Biochemist: The target is BTB/POZ and MATH domain-containing protein 2-like, from Triticinae.

Target sequence: MATNSTSAASHAKCLPKTSSRCITPTFTSTHDFEITIYPLLEGIGVEKLVSSTVFTVGGFKWTISFFPDGVRHGSFGNASAFLNCLSPEKDVRGRFTLNLLGKSGAQVTKFDEIEYTFTAECIYRGYPQFVDRSRLRSVSLENNGSVTIRCVLTVIGEPYTEGKRAILPPPPLPILCESKKFVIRNLAAPLKKSKHAKIGLGGEVDAVLTDYLSGSA

Starting binder: MKREPLASVKLPYYKVTLYRNLKTGKKFAVLINKSPLPIPKKIKERILRKYAKYLLKEYKKRQ

A model of the two together, with the target as the first chain:
């Protein structure tokens, strides 16, 4: 620290030290999706799912999807579970686990945390091989037919900067929904299914929306 | 409807194909969800707009 500054009488002024800090907010929550009488779901078919209610973490909406007979034909022998982001207007950075709970809430599985950026192109992530179905049946029978999928999810929000030495009015709230300049996309495809998603009257085509896109050539 | 494919792109969870309507000559895009999970309507619209523009650009390069 230099203290060789001129005296106050011969100096225009000595401005106060200023500072700022960058804050990256995080939001963590747990959602438990209980499946009562799991044996009633066995055999509903590959690619068939049940879904949790919608829950909110970090201002975004989420669901858990559970596939008792697996998300794809290559998952036979395993149930599958996925976390879905339903709020696609911007990319969402998250860290999460999905684990199976059994009797007395005991955690039966122990997966490493997944870091993932949810985007409009990739709205879900999870475990095609979540738990072996015979193990899942055993766990449910020890717990009156019930199993629970626990999601622990941390959403990493947008960083913002605040100053500390202001005597001014409080700064406006940061804009957390600014357009991002760069998005790290995880284009690794965990799942592939030959299903059509349709909008409208049961046609296979989104033609009504896209006719405006094709109008000139 | 009668249509011919002009270009397509495969994404992790979608396939988007650009078509020409053989009756009207107009171009349009179709999104197929390649996963068992439902996709919110606003996501489908965003993906369609983004990749229809991309496919038109790529198709014109080949003319």
């Amino acid at each position: 620290m230099a203290t060789n500054s001129t005296s106050a009488a011969s100096h225009a002024k000595c401005l106060p030290k200023t500072s700022s800090r960058c804050i990256t907010p995080t939001f963590t929550s747990t959602h438990d999706f209980e499946i009562t009488i799991y044996p009633l779901l066995e055999g509903i078919g590959v690619e068939k799912l049940v879904s949790s209610t919608v829950f909110t973490v970090g201002g975004f909406k989420w669901t858990i999807s559970f596939f008792p007979d697996g998300v794809r034909h290559g998952s036979f022998g395993n149930a599958s579970a996925f976390l879905n982001c339903l709020s696609p207007e911007k990319d969402v950075r998250g860290r999460f686990t999905l684990n199976l709970l059994g009797k007395s809430g005991a955690q039966v599985t122990k997966f490493d945390e997944i870091e993932y950026t949810f985007t409009a192109e990739c709205i879900y992530r999870g475990y095609p091989q979540f738990v072996d179905r015979s193990r899942l049946r055993s766990v449910s029978l020890e717990n009156n037919g019930s199993v629970t999928i626990r999601c622990v999810l941390t959403v990493i929000g947008e960083p913002y900067t605040e100053g500390k030495r202001a005597i001014l009015p409080p700064p406006p709230l940061p804009i957390l929904c600014e357009s991002k300049k760069f998005v790290i996309r995880n284009l690794a495809a965990p799942l592939k299914k030959s299903k059509h998603a349709k909008i409208g009257l049961g046609g296979e085509v989104d033609a009504v929306l896209t006719d405006y896109l094709s109008g000139s050539a | 409807m009668k249509r011919e494919p002009l270009a397509s792109v495969k994404l992790p969870y979608y396939k988007v194909t650009l078509y020409r309507n053989l009756k009207t000559g107009k171009k349009f895009a179709v999104l197929i969800n390649k996963s068992p999970l439902p996709i919110p309507k606003k996501i489908k619209e965003r993906i369609l707009r983004k990749y229809a523009k991309y496919l038109l650009k790529e198709y014109k390069k080949r003319q």

Structural biologist: All structures and binding effects here are predictions from modelled interfaces, not measurements.

Biochemist: What do the binder edits L37F, P40F and Y51R do together?

Structural biologist: The design is predicted to bind worse. Originally, L37 rests against target F67 and Y124, P40 against target L86, and Y51 hydrogen-bonds to target E121. The edited binder cannot be placed reliably, so its contacts offer no explanation.

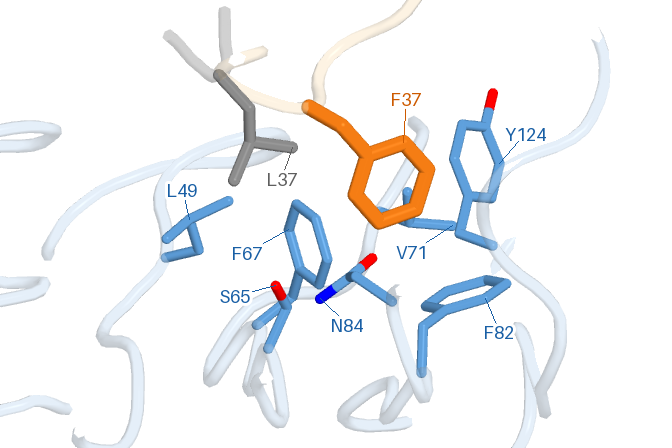
L37F near target F67, F82 and Y124, with the old side chain gray, the new one orange and target residues blue. Each close-up shows one of several predicted models, with close polar atoms joined by dashes; the discussion ignores those that don't recur across predictions.

Biochemist: What about I32T alone?

Structural biologist: Predicted binding is essentially unchanged. The smaller, polar threonine gives up isoleucine's contact with target H196. Meanwhile the binder shifts, its K44 forming a salt bridge with target D211 and its L48 meeting target L209, which may compensate. The starting design remains the incumbent.

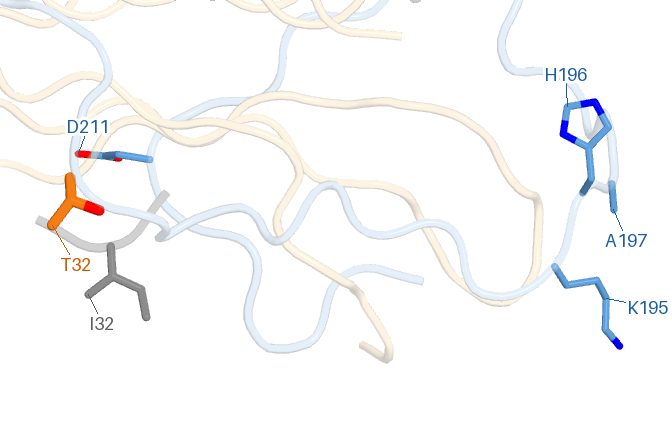
I32T with target K195, H196, A197 and D211.

Biochemist: And L37I?

Structural biologist: That is expected to help, and it becomes the incumbent. Isoleucine keeps leucine's contacts with target F67 and Y124 and adds S65 and F82. Branching nearer the backbone may suit this aromatic patch. The binder also repositions, with its K27 and A29 making backbone hydrogen bonds to target D206 and V208, although its Y14 loses a bond to target A120.

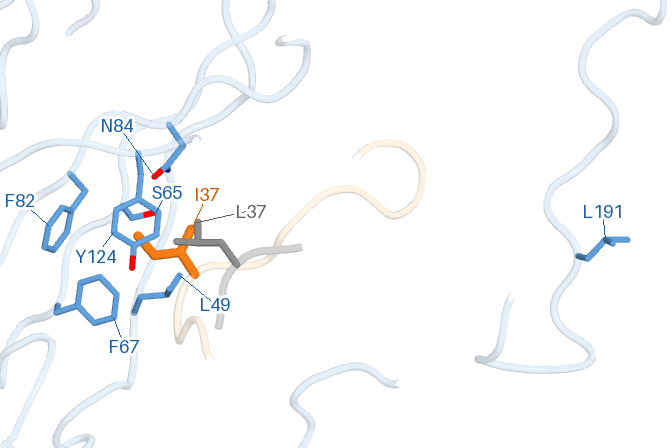
L37I among target S65, F67, F82 and Y124.

Biochemist: From there, what happens with Y13Q and I32T?

Structural biologist: The modelled interface improves, so both carry forward. Q13 still lies against target C122 and Y124, but tyrosine's hydrogen bond to the Y124 backbone gives way to bonds with the backbones of target E121 and I123. Either residue at binder position 32 only grazes target T210. That points toward the glutamine, though it is never tested alone.

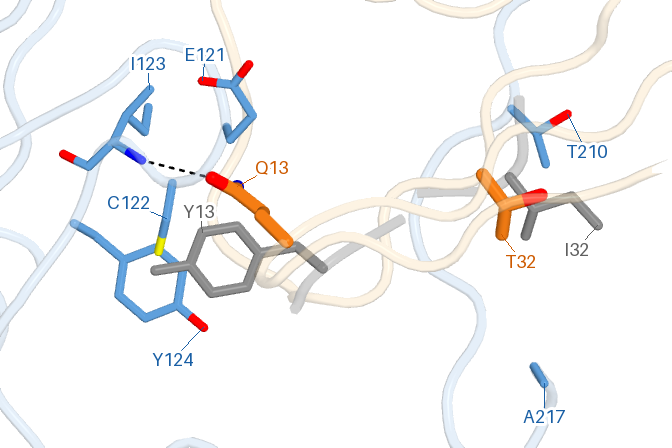
Y13Q and I32T with target E121, C122, I123, Y124 and T210.

Biochemist: How does I43A fare with K60R?

Structural biologist: The pair is predicted to bind far worse. I43, on the binder's helix, contacts target P88, A120 and I123, whereas alanine reaches only A120. The binder moves, and its R46 loses a hydrogen bond to the backbone of target E89. R60 merely brushes target E204, apparently offering little in return.

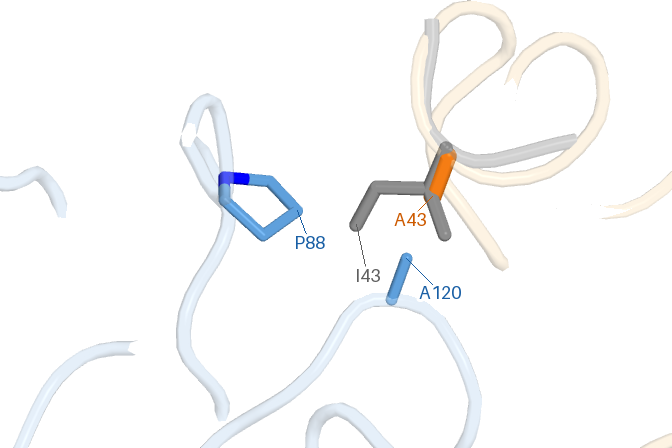
I43A beside target P88 and A120, with the old binder overlaid on the new pose.

Biochemist: Suppose the edits are P36I and I37L.

Structural biologist: The modelled interface deteriorates sharply. In the incumbent, P36 nestles against target E47, F67, V71 and Y212, and I37 against F67, F82 and Y124. Afterwards, no dependable binding position emerges. Proline's ring may hold this loop in shape, but the return to leucine also undoes an earlier gain.

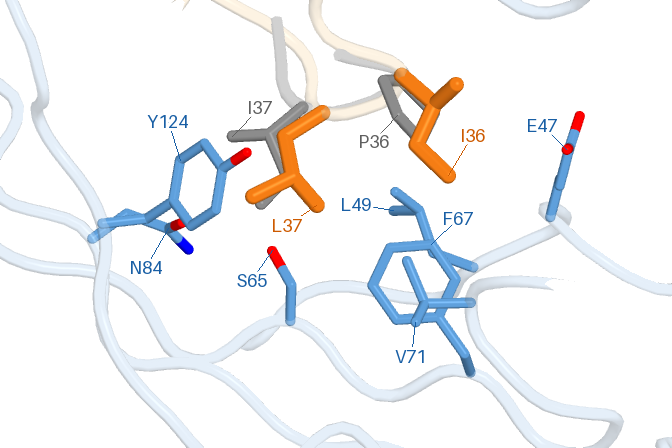
P36I and I37L near target E47, F67, V71 and Y124.

Biochemist: What does I43A do by itself?

Structural biologist: It is expected to hurt, so the incumbent stays. Alanine touches target P88 and A120 but loses I123. Binder K42 gains a salt bridge with target E89, which seemingly cannot replace the lost hydrophobic contact in this version of the design.

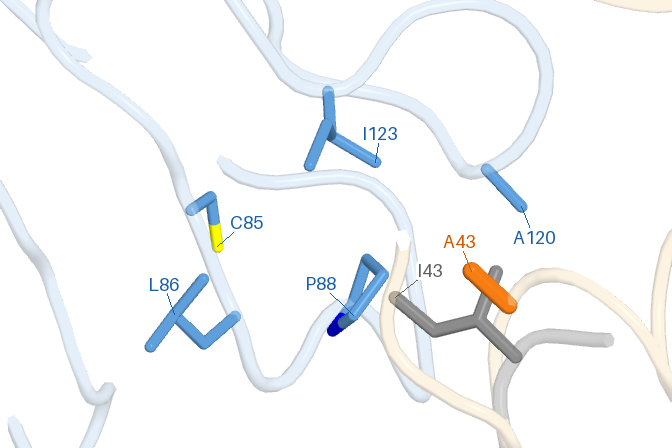
I43A with target P88, A120 and I123.

Biochemist: How about K27L, I43K and R49K?

Structural biologist: That design is predicted to bind much worse. L27 makes a backbone hydrogen bond to target D206, but K43 keeps only target P88, and K49 loses arginine's faint contact with target I199. In the shifted complex, binder R46 and I47 stop packing against target A120. A charge may be unwelcome on this nonpolar patch, though the edits cannot be separated.

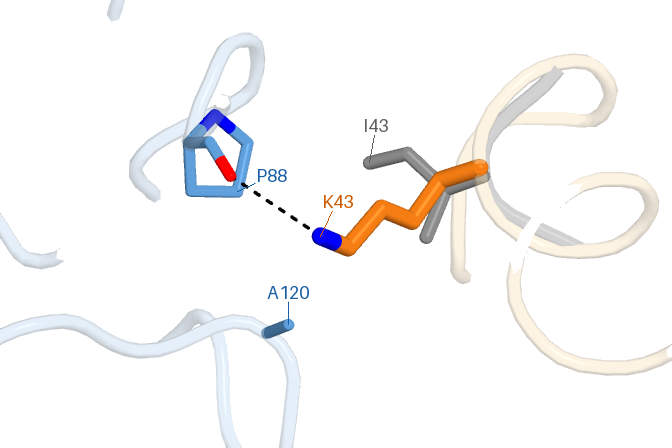
I43K beside target P88 and A120, with the old binder overlaid on the new pose.

Biochemist: What comes of P36W with K53W?

Structural biologist: These are expected to hurt badly. W36 keeps target F67 and V71, trading E47 and Y212 for F82 and Y124, which binder I37 already contacts in the incumbent. The binder shifts, and its K44 and L48 lose target L209 and A207. Binder position 53 has no consistent contact either way, so I suspect the bulk at 36.

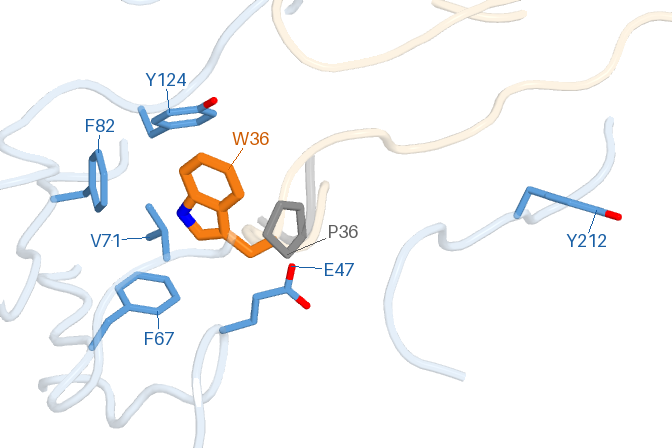
P36W among target F67, V71, F82 and Y124.

Biochemist: And A29V with K41E?

Structural biologist: This is predicted to bind better and becomes the incumbent. Binder position 29 only skims the target, near V205 to V208 as alanine and V208 and L209 as valine. Position 41 makes no lasting contact before or after. Binder K27 gains target V205, while L48 loses target A207. Valine's preference for strands might help, but the contacts do not really explain the gain.

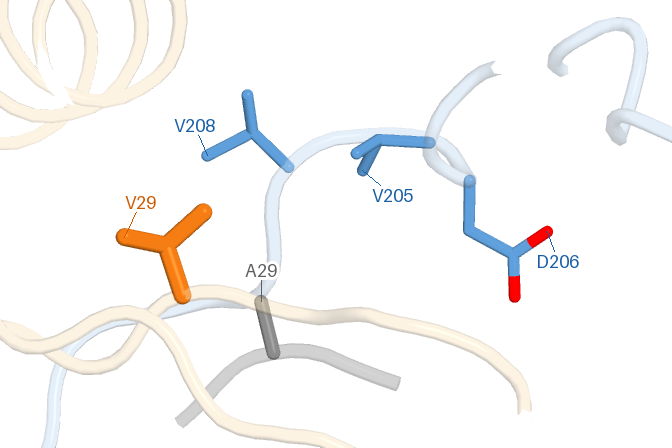
A29V near target V205, D206 and V208.

Biochemist: What happens with Y14S, I43A and K60R?

Structural biologist: The modelled interface improves, and all three are kept. S14 gives up tyrosine's contacts with target A120 and E121, A43 keeps A120 but loses P88, and R60 drops lysine's salt bridge with target E204. However, the binder resettles, bringing its I39 and P40 against target I123 and bonding its Q13 to the target Y124 backbone. Perhaps those neighbours cover for the smaller alanine. The same edits at 43 and 60 were part of a much poorer design in round 5, so context evidently matters.

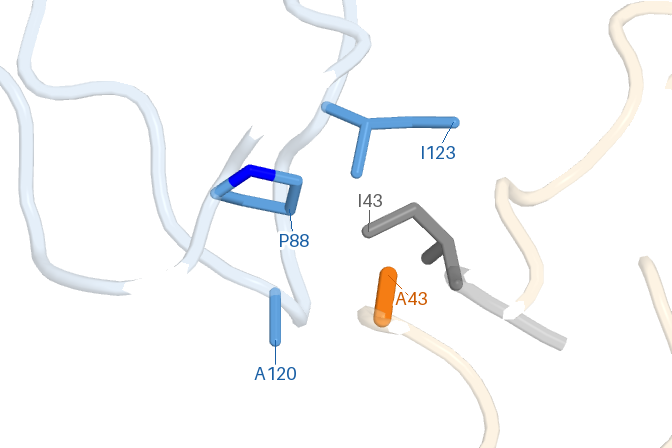
I43A with target P88, A120 and I123.

Biochemist: What does P40R do to that design?

Structural biologist: It is predicted to bind far worse. Proline sits against target L86 and I123. Arginine keeps L86 and hydrogen-bonds to its backbone, but loses I123. A compact, rigid residue probably suits these hydrophobic side chains better than a long, charged one.

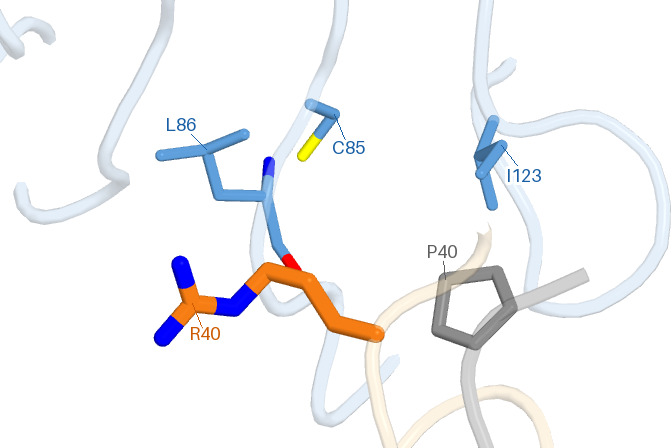
P40R near target C85, L86 and I123.

Biochemist: And A43G with L48Y?

Structural biologist: The prediction hardly moves, so neither is kept. Glycine retains only a trace of alanine's contact with target A120. Y48, unlike the leucine, lies against target L201 and A207 and hydrogen-bonds to the V205 backbone. As the binder shifts, its P36 loses target V71 and its P40 loses target I123, so gains and losses may cancel.

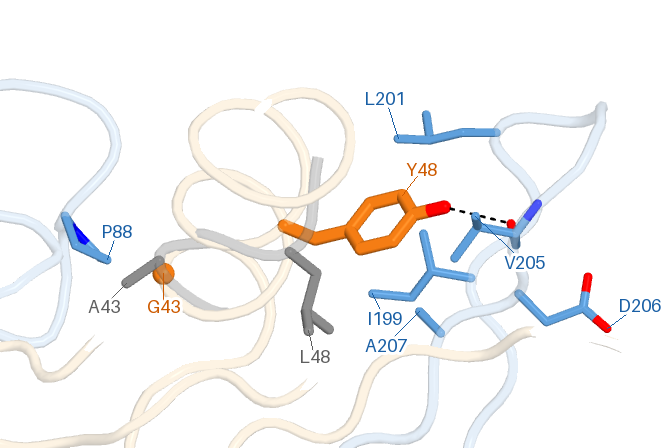
L48Y and A43G with target P88, L201, V205 and A207, the old binder overlaid on the new pose.

Biochemist: How do V30F, N33Y and Y51R turn out?

Structural biologist: The modelled interface deteriorates severely. F30 reaches target L209 to D211, where valine just grazed V208, and Y33 adds backbone bonds to target D211 and L213. R51 replaces tyrosine's hydrogen bond and packing at target E121 with a salt bridge, while binder K50 loses its own bridge there. The two positive side chains may compete, but no single edit can be blamed.

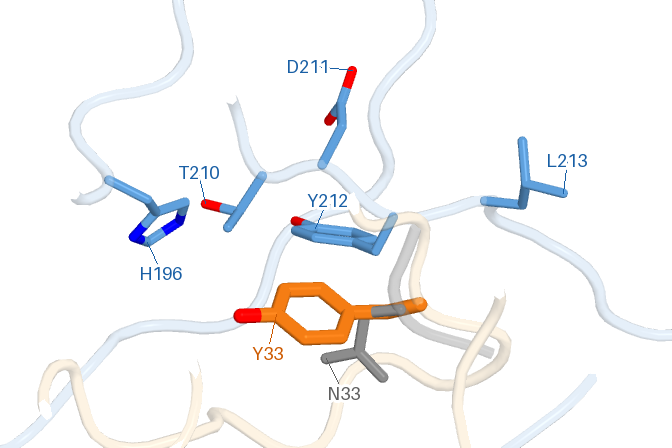
N33Y near target D211, Y212 and L213, with the old binder overlaid on the new pose.

Biochemist: What about Q13S and A43P?

Structural biologist: They are expected to hurt considerably. Serine bonds to the target E121 backbone and still touches Y124, but loses glutamine's contact with C122 and its bonds to the I123 and Y124 backbones. P43 adds target P88 and I123, yet proline lacks a backbone NH and can disturb a helix. Either effect could contribute.

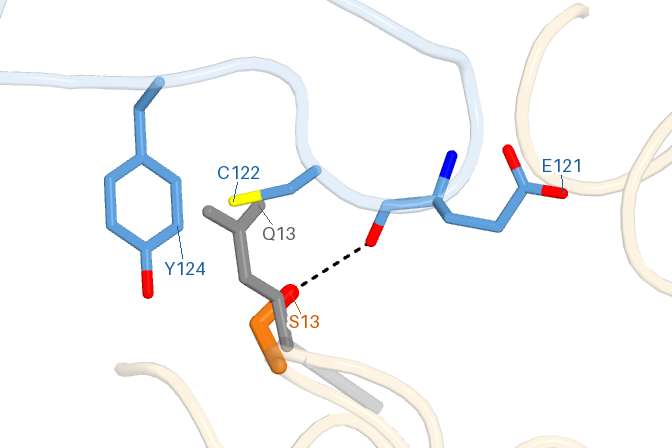
Q13S beside target E121, C122 and Y124, with the old binder overlaid on the new pose.

Biochemist: What do A52S and K57E give?

Structural biologist: A design predicted to bind better, which takes over as incumbent. S52 meets target L201, where alanine had no regular contact, while binder position 57 stays uninvolved. The binder shifts: its L11 meets target E121, and its Q13 and N33 gain backbone bonds to target E121 and L213, though Q13 loses its bond to Y124. The benefit may come from this overall reseating.

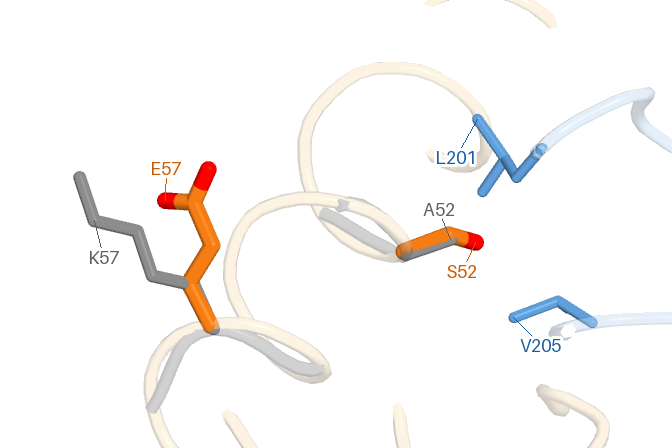
A52S and K57E with target L201 and V205, the old binder overlaid on the new pose.

Biochemist: And P36F with Y51R?

Structural biologist: The pair is predicted to bind much worse. Like tryptophan earlier, F36 leaves target E47 and reaches F82 and Y124. R51 again swaps tyrosine's interactions with target E121 for a salt bridge. The displaced binder loses the backbone bonds from its Q13, K27 and N33 to target E121, D206 and L213, which plausibly explains the decline.

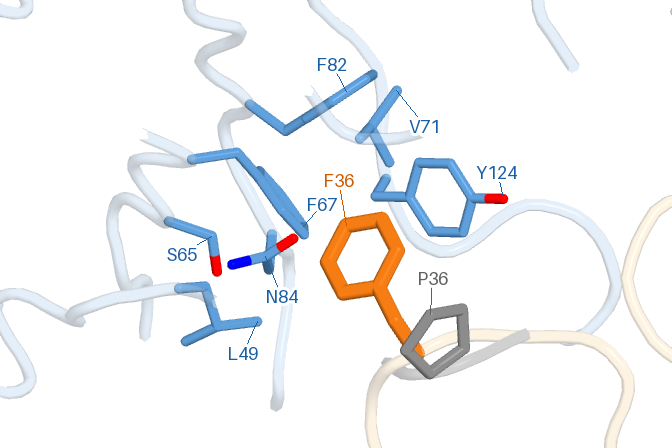
P36F among target F67, V71, F82 and Y124, with the old binder overlaid on the new pose.

Biochemist: How do K10R, P12N and K44Q fare?

Structural biologist: The modelled interface deteriorates, so they are dropped. Binder position 10 has no stable contact either way, and N12 touches target C122 as proline did. Q44 loses lysine's packing against target T210 and only brushes L209. With the shift, binder N33 loses target Y212 and its backbone bond to L213, suggesting a looser hold on that strand.

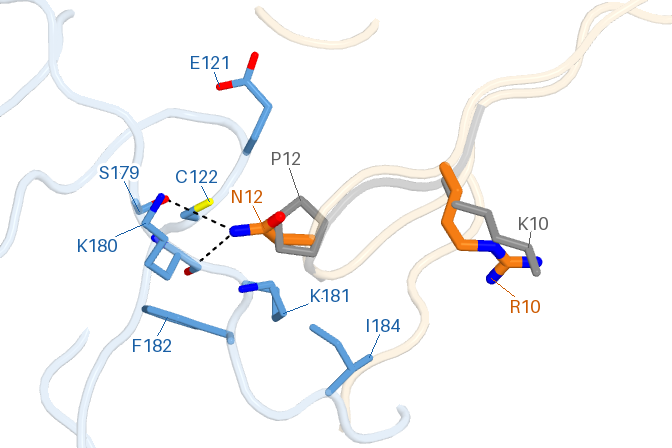
P12N and K10R with target E121, C122 and S179 to F182.

Biochemist: Which design comes out best overall?

Structural biologist: The incumbent from round 16, which has a confidently modelled interface and is predicted to bind far better than the start. It carries Y13Q, Y14S, A29V, I32T, L37I, K41E, I43A, A52S, K57E and K60R.

Final binder: MKREPLASVKLPQSKVTLYRNLKTGKKFVVLTNKSPIPIPEKAKERILRKYSKYLLEEYRKRQ

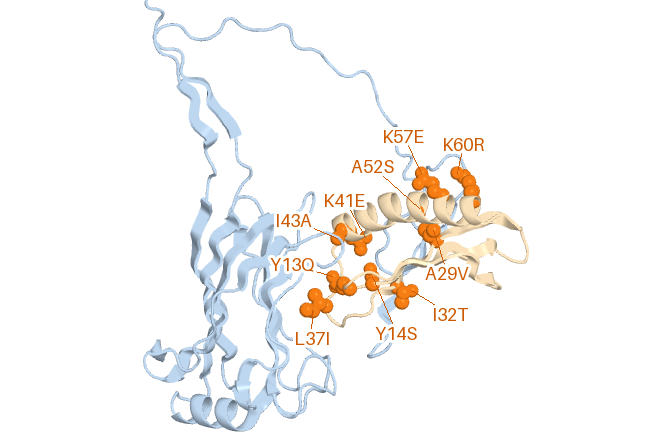
The whole final complex, with the target pale blue, the binder pale orange and side chains that differ from the start as orange spheres.

Biochemist: So what does this target want from a binder?

Structural biologist: The predictions favor compact hydrophobic residues in the binder's loop: P36 against target F67 and V71, I37 against F67, F82 and Y124, and P40 against L86 and I123. They also favor a binder strand, K27 to N33, pairing through its backbone with target D206 to L213.

Around target E121, the favored arrangement is binder Q13 bonding to the backbone, K50 supplying a salt bridge and Y51 packing and hydrogen-bonding. Nearby, positively charged binder K42 and R46 pair with target E89 and D91. Binder position 43, facing target P88 and A120, seems to suit a nonpolar residue, with isoleucine or alanine depending on its surroundings.

Avoid arginine at binder position 40. Be wary, too, of bulky replacements at 36, lysine or proline at 43 and arginine at 51, although these appear only alongside other edits. Added contacts often fail to improve predicted binding when the binder shifts and loses existing ones.